Researcher: An exposed phenylalanine sits near the C-terminus of our target, a DUF3024 domain-containing protein, and a 68-residue minibinder is modelled with two helices lying across that region.

The target sequence is MAPWVYDPQSGGVKIPPRIFDEICKKAEIFASSRAWYPKTQLKLRFKSQFCYVDTFEEGDLRLMPLCRLRHFNQERWSFAVFTYGNERYEPCWFPDGKSEGTLEAALEVCEQFIV

The starting binder is QKESGEEEEEERRYERRRERAEQKQLELAQEFLEALQNGHDDESVDEFYGRLQIFIPLLKQYLKKLQQ

Predicted complex (target, then binder):
Amino acid sequence: MAPWVYDPQSGGVKIPPRIFDEICKKAEIFASSRAWYPKTQLKLRFKSQFCYVDTFEEGDLRLMPLCRLRHFNQERWSFAVFTYGNERYEPCWFPDGKSEGTLEAALEVCEQFIV
Amino acid sequence: QKESGEEEEEERRYERRRERAEQKQLELAQEFLEALQNGHDDESVDEFYGRLQIFIPLLKQYLKKLQQ
């Protein structure tokens, strides 16, 4: 896909329930190496082709949306960042201009927004 | 009622976190706009393009704030 082509987020493949734990493990391994961990932690929720990633701090009862990942296969994801001013998930791209990449690459972009 | 007071405190804590998250997103958008305005000569086209792709959602949020 050309880097400047507008892609309003479409498609994806339902995440098989049998891989939910593997996805959660990948996210936890990623988080455990980051400077914001363990004060801030990730919580994942699955719905059809989507994995919603929320953040929380120890003791918090409410989760803060971070991003929504869209599954194509275990190695191919797109994502949208939650913007608080618009209160919605906005499509985002990887630094190389591609609309798809790894789960960890998407999290690496989104972690800049963790407060 | 004691439970209602705890719910109000939880809401205040959550709202403060939301405000910090929005402010962080606006700051990142502002930093990108300042870099663009200053014309950083040592940045390749590919590096600039990568930053643009990441900041599109933040720029949309920033533009909405300017329209208020």

How do they meet?

Modeller: Everything said here about structure and binding is computed, not measured. That phenylalanine, target F113, touches binder L28 in helix 1 and L58 in helix 2. Helix 1 also runs past the target's charged loop around D60 and over Y84, while helix 2 covers the target stretch from E90 to G97.

Researcher: What does the binder substitution G50I do in helix 2?

Modeller: Predicted affinity is essentially unchanged. Glycine only grazes target P95, whereas isoleucine rests against P95 and D96. Meanwhile, binder Y49 loses target G97 and binder I54 loses target V109, which may offset the gain. The starting design remains the current lead.

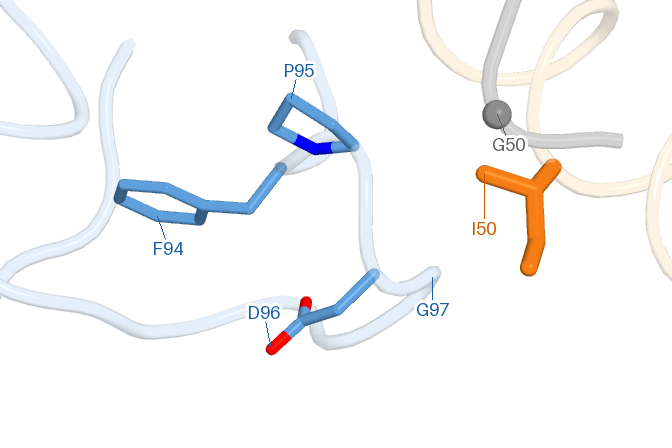
G50I near target F94, P95, D96 and G97, with the old side chain gray, the new one orange and target residues blue. These views use one predicted model apiece and draw its polar contacts as dashes; only those that persist from model to model count as bonds in the text.

Researcher: And I54T, a turn further along?

Modeller: It is expected to enhance affinity greatly. Threonine keeps isoleucine's contacts with target P95 and V109 and adds a hydrogen bond to Q112, although binder Y49 leaves target G97. Its methyl and hydroxyl groups probably suit a spot that is partly nonpolar and partly polar. This candidate becomes the current lead.

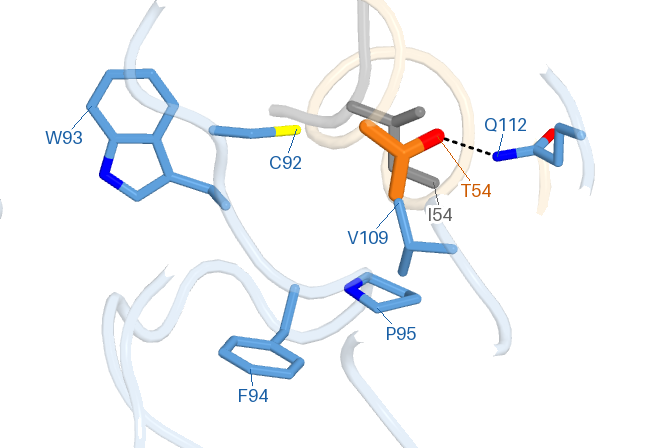
I54T with target C92, W93, F94, P95, V109 and Q112.

Researcher: How does R17K+F55L fare, with one substitution in each helix?

Modeller: Predicted affinity is higher, and both are carried forward. In the preceding lead, binder R17 touches target M64 and forms a salt bridge with D60. Lysine still touches M64 but pairs with both E57 and D60. At binder position 55, leucine meets target F113 as phenylalanine does. The extra charge pair is a plausible cause, but neither substitution is tested alone.

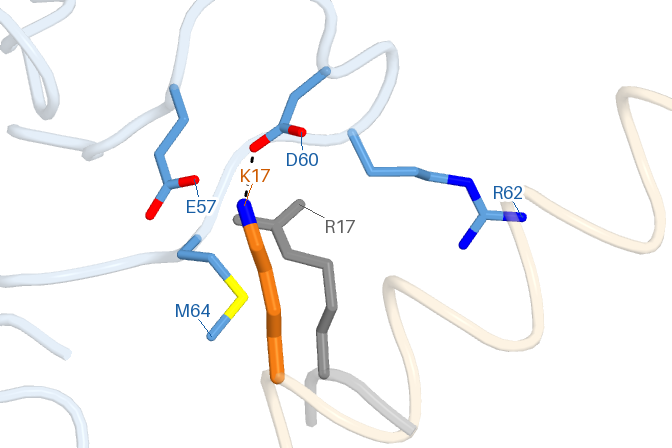
R17K with target E57, D60, R62 and M64.

Researcher: What about Y14Q in helix 1?

Modeller: No appreciable change in affinity is expected, so tyrosine stays. Its ring lies against target R62 and M64, while glutamine touches D60 and hydrogen-bonds to the R62 backbone. The two arrangements seem to be of similar value.

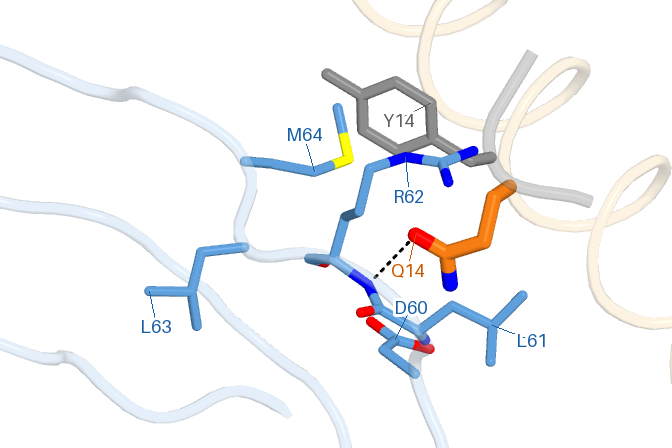
Y14Q beside the target segment from D60 to M64.

Researcher: Back in helix 2, what happens with G50K?

Modeller: Predicted affinity holds level. Lysine makes fuller contact with target P95 than glycine does, and binder Q53 also reaches that proline. Covering more of it appears to add little, and the current lead keeps glycine.

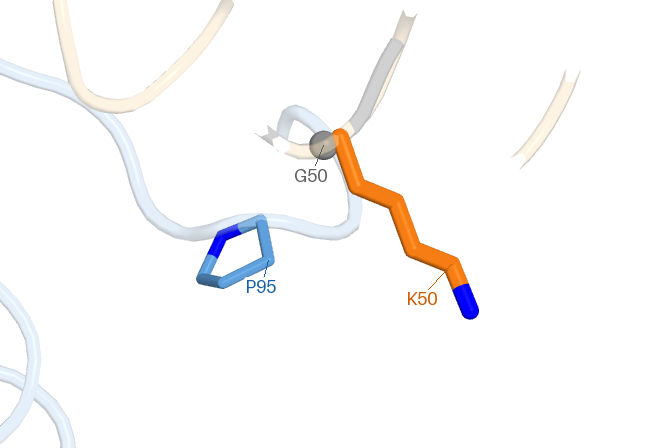
G50K beside target P95.

Researcher: And R13K in helix 1?

Modeller: This candidate is expected to bind about as tightly as the current lead, and is not adopted. Either side chain forms a salt bridge with target D60, so the two positive groups look interchangeable here.

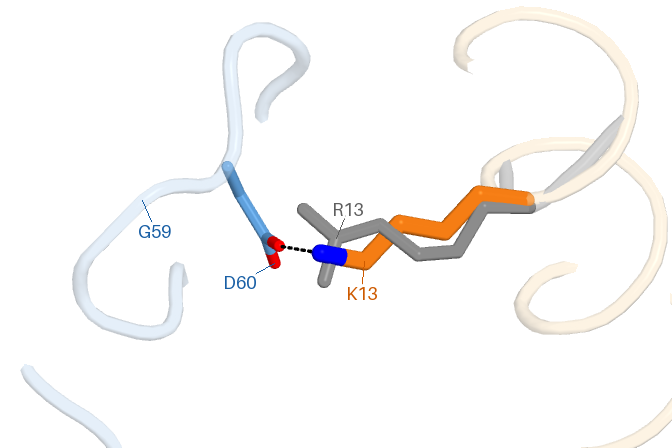
R13K with target G59 and D60.

Researcher: What comes of A21M+G50I, spanning both helices?

Modeller: Predicted affinity is much lower, and the pair is dropped. Binder M21 touches target Y84 and V115 as alanine does, and binder I50 settles against target P95. Some contacts appear elsewhere, but hydrogen bonds vanish between binder T54 and target Q112, and between binder K24 and the target I114 backbone. The added bulk may shift how the helices sit. G50I alone is neutral, but in a design without T54, so the blame cannot safely go to methionine.

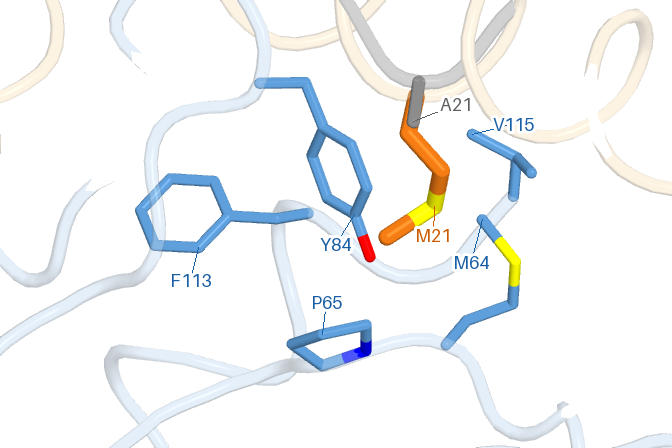
A21M among target M64, P65, Y84, F113 and V115.

Researcher: How about Y14N+L28K, both in helix 1?

Modeller: Together they leave predicted affinity about where it is. Asparagine keeps tyrosine's contact with target R62 but not M64. Lysine, with its long hydrocarbon stem, keeps leucine's contact with target F113 and adds Q112. A salt bridge from binder K60 to target E90 appears as one from binder R18 to target E87 disappears. These exchanges may cancel, and neither substitution is kept.

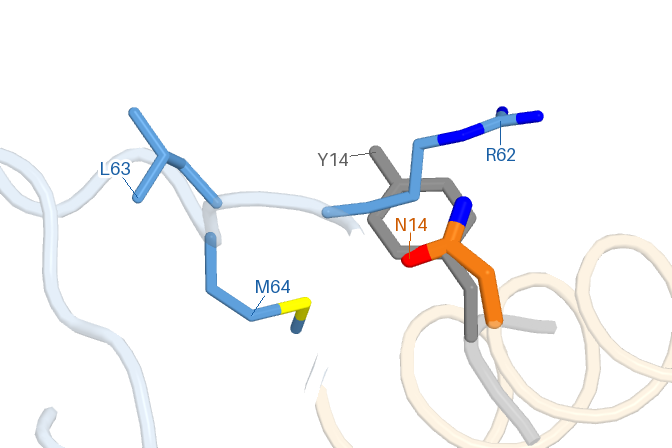
Y14N with target R62, L63 and M64.

Researcher: What does P57L do within helix 2?

Modeller: It is expected to reduce affinity sharply, so proline stays. Proline nestles against target V81, E90 and C92, and leucine trades V81 for T83. Among other shifts, binder T54 loses target P95 and binder Q53 moves from target G97 to W93. Leucine is usually the better helix former, but proline's compact ring, or the bend it encourages, may position this helix against the target.

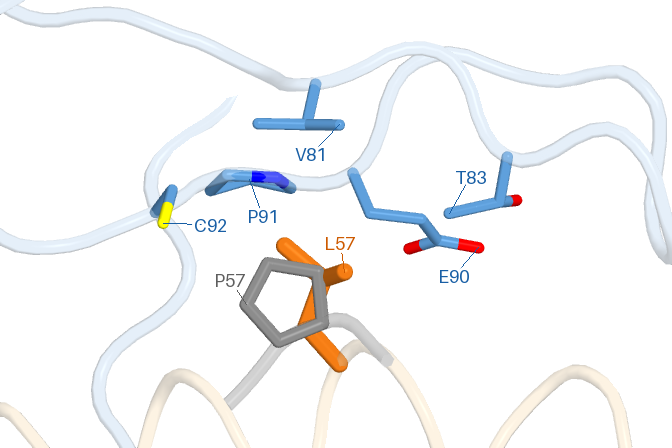
P57L with target V81, T83, E90, P91 and C92.

Researcher: And E10F+K64N, at opposite ends of the binder?

Modeller: Predicted affinity hardly moves, and the current lead stands. Phenylalanine still touches target L61. It removes glutamate's likely repulsion with target D60, but also its hydrogen bond to the L61 backbone, perhaps an even trade. At binder position 64, lysine and asparagine both merely brush target N86.

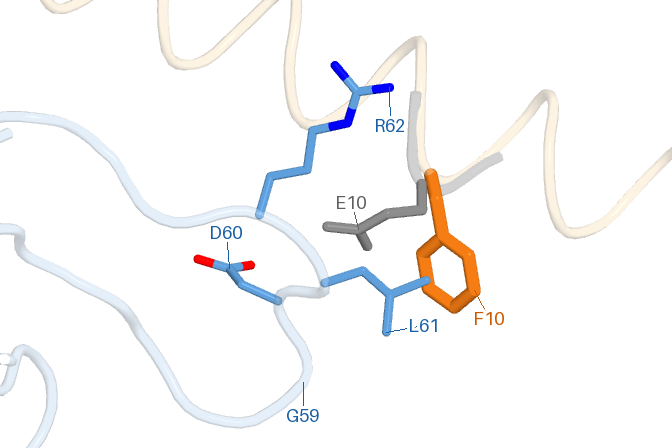
E10F beside target G59, D60, L61 and R62.

Researcher: What is the result for E22Q+P57I, one in each helix?

Modeller: A far lower affinity is predicted, and neither is retained. Glutamine preserves glutamate's contacts with target Y84 and G85. Isoleucine touches target E90 and W93, giving up proline's contacts with V81 and C92, and binder T54 again loses target P95. The resemblance to P57L suggests that losing proline is responsible, though this pair does not isolate it.

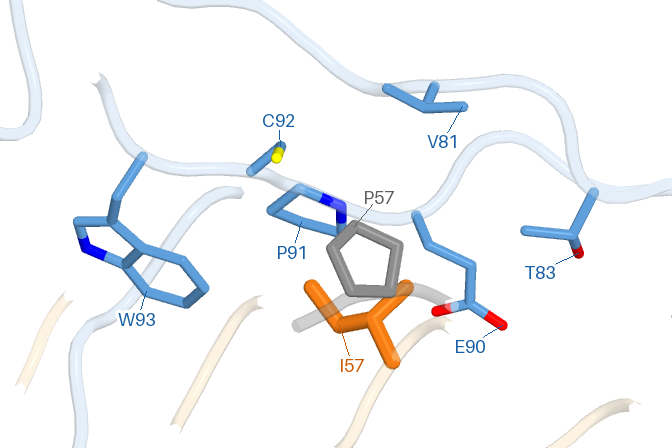
P57I with target V81, T83 and E90 through W93.

Researcher: What about E10Y, early in helix 1?

Modeller: Expected affinity is much the same, so glutamate remains. Like phenylalanine, tyrosine leans on target L61 while giving up both the backbone hydrogen bond and the negative charge near target D60. An aromatic ring seems to offer no net benefit here.

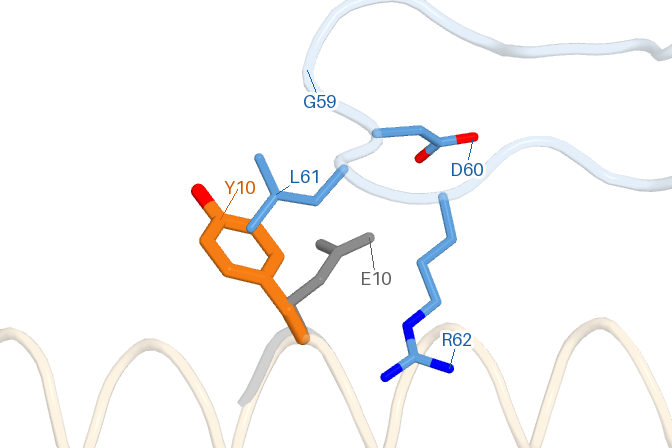
E10Y beside the target loop from G59 to R62.

Researcher: Further along that helix, how does Q25D+L28R do?

Modeller: The pair is expected to reduce affinity substantially and is discarded. Binder Q25 hydrogen-bonds to the backbone of target F82 and Y84. Aspartate, shorter and lacking a side-chain donor, makes neither bond and scarcely reaches the surface. Arginine exchanges leucine's contact with target F113 for a hydrogen bond to the Q112 backbone, and binder K24 loses target I114 and V115. Losing glutamine's bonds is a likely cost, but either substitution could contribute.

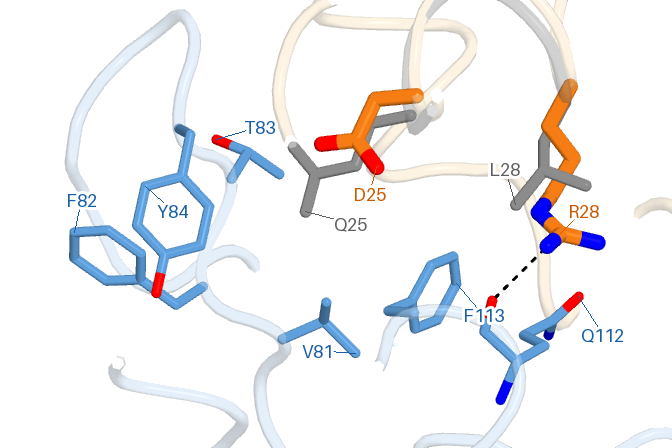
Q25D+L28R with target V81 through Y84, Q112 and F113.

Researcher: And A21I+K24F, in the same stretch?

Modeller: Predicted affinity is comparable, and the current lead is unchanged. Isoleucine adds target M64 to alanine's contacts with Y84 and V115. Phenylalanine keeps target V115 and gains F113, but forfeits lysine's hydrogen bond to the I114 backbone. New polar contacts elsewhere, including binder R18 to the target Y84 backbone, may compensate. Binder position 21 can therefore accept a larger residue, at least in this pairing.

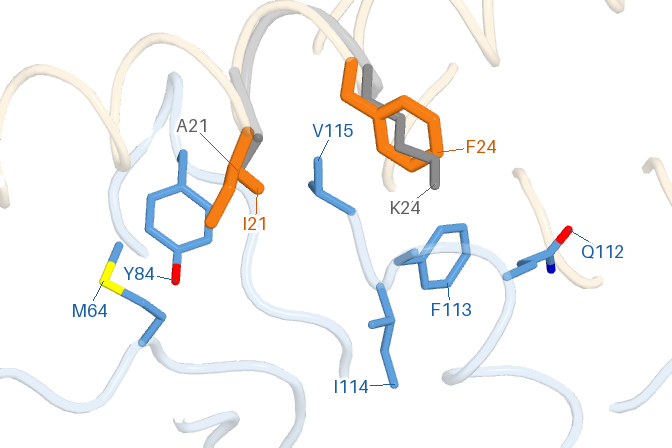
A21I+K24F with target M64, Y84 and Q112 through V115.

Researcher: What does Q25W do by itself?

Modeller: Predicted affinity is far lower, so glutamine is kept. Tryptophan spreads over target F82, T83, Y84 and F113 but makes neither backbone hydrogen bond. Binder A21 also loses target V115, and binder E22 loses target G85. Taken with the aspartate candidate, this suggests that the position needs an amide with sufficient reach, and that extra surface contact cannot replace it.

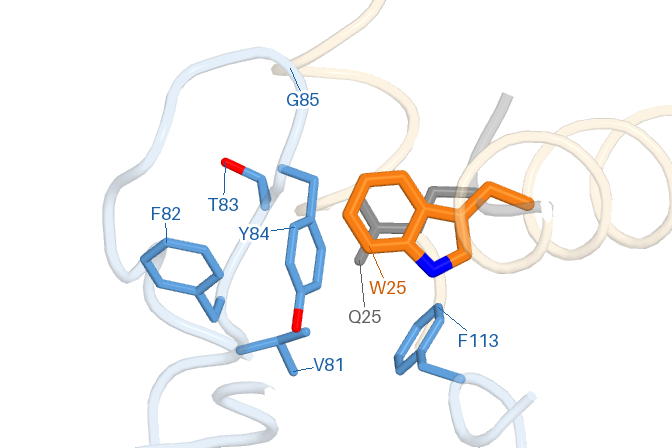
Q25W with target V81 through G85 and F113.

Researcher: How does L58V in helix 2 compare?

Modeller: It is expected to enhance affinity and joins the current lead. Valine touches target F113 just as leucine does, while binder L28 gains contact with target Q112 and binder K60 forms a salt bridge with target E90. The smaller side chain may let the helices settle more comfortably. Both gains also occur in candidates that fare poorly, however, so the contacts alone do not explain the result.

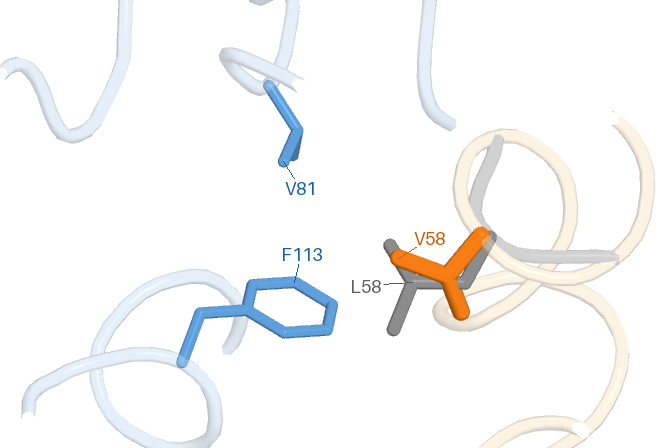
L58V with target V81 and F113.

Researcher: What happens with E22G in helix 1?

Modeller: There is no clear change in predicted affinity, and it is not taken up. Glutamate lies against target Y84 and G85, whereas glycine only skims Y84. The salt bridge between binder K60 and target E90 also goes, suggesting that neither it nor the glutamate side chain is essential.

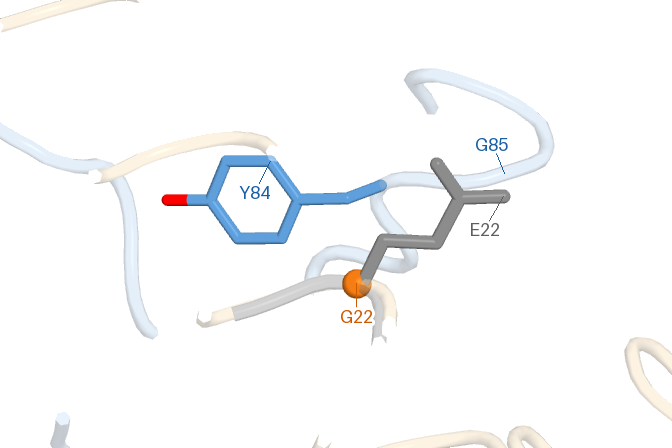
E22G beside target Y84 and G85.

Researcher: And K64F, near the end of helix 2?

Modeller: Affinity is predicted to stay about the same, so lysine remains. It sits near the similarly charged target R88. Phenylalanine removes that charge but makes only glancing contact with target N86, so this peripheral position appears to matter little.

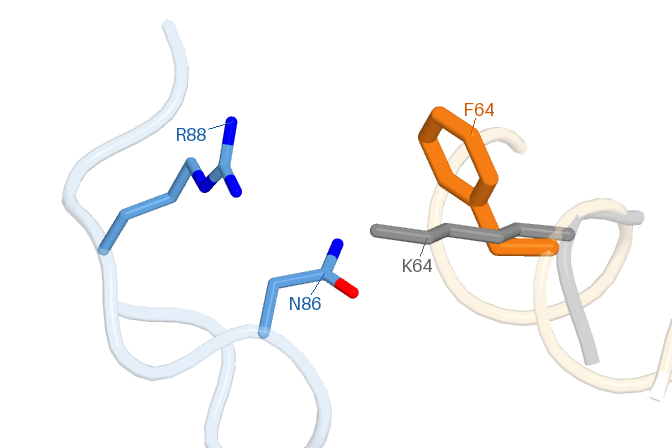
K64F with target N86 and R88.

Researcher: Which design is best overall?

Modeller: The one carrying R17K+I54T+F55L+L58V. Its predicted affinity is much higher than that of the starting binder, and its interface is modelled with confidence.

Its sequence is QKESGEEEEEERRYERKRERAEQKQLELAQEFLEALQNGHDDESVDEFYGRLQTLIPVLKQYLKKLQQ

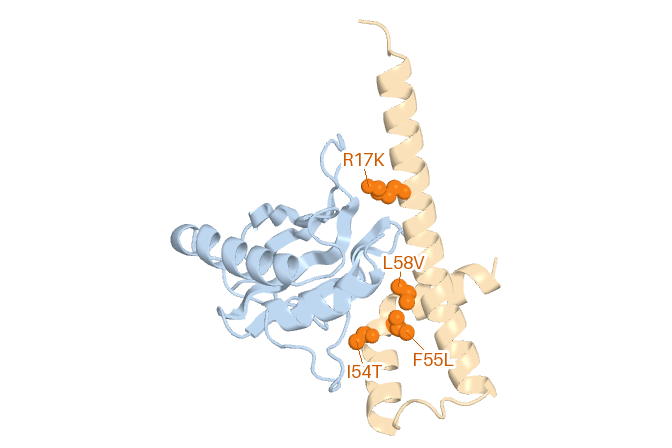
The whole final complex, with the target pale blue, the binder pale orange and side chains that differ from the start as orange spheres.

Researcher: What does this target want from a binder?

Modeller: The predictions favor compact side chains and well-placed hydrogen bonds at the center of the interface. The clearest cases are binder Q25, whose amide reaches the backbone of target F82 and Y84, binder T54, which combines nonpolar contact with a bond to target Q112, and binder P57, which fits against target V81, E90 and C92.

Around target F113, the favored design places aliphatic binder residues L28, L55 and V58, with valine preferred to leucine at 58. Facing the acidic target residues E57 and D60 it places binder K17, although the benefit of K17 and L55 is only seen jointly. The substitutions tried at binder positions 10, 13, 14 and 64 bring no predicted gain, nor does enlarging G50 alone.

The predictions argue against replacing binder P57 with a larger aliphatic residue, trading Q25's hydrogen bonds for charge or bulk, or combining M21 with I50. They favor keeping the central fit intact over simply adding contact.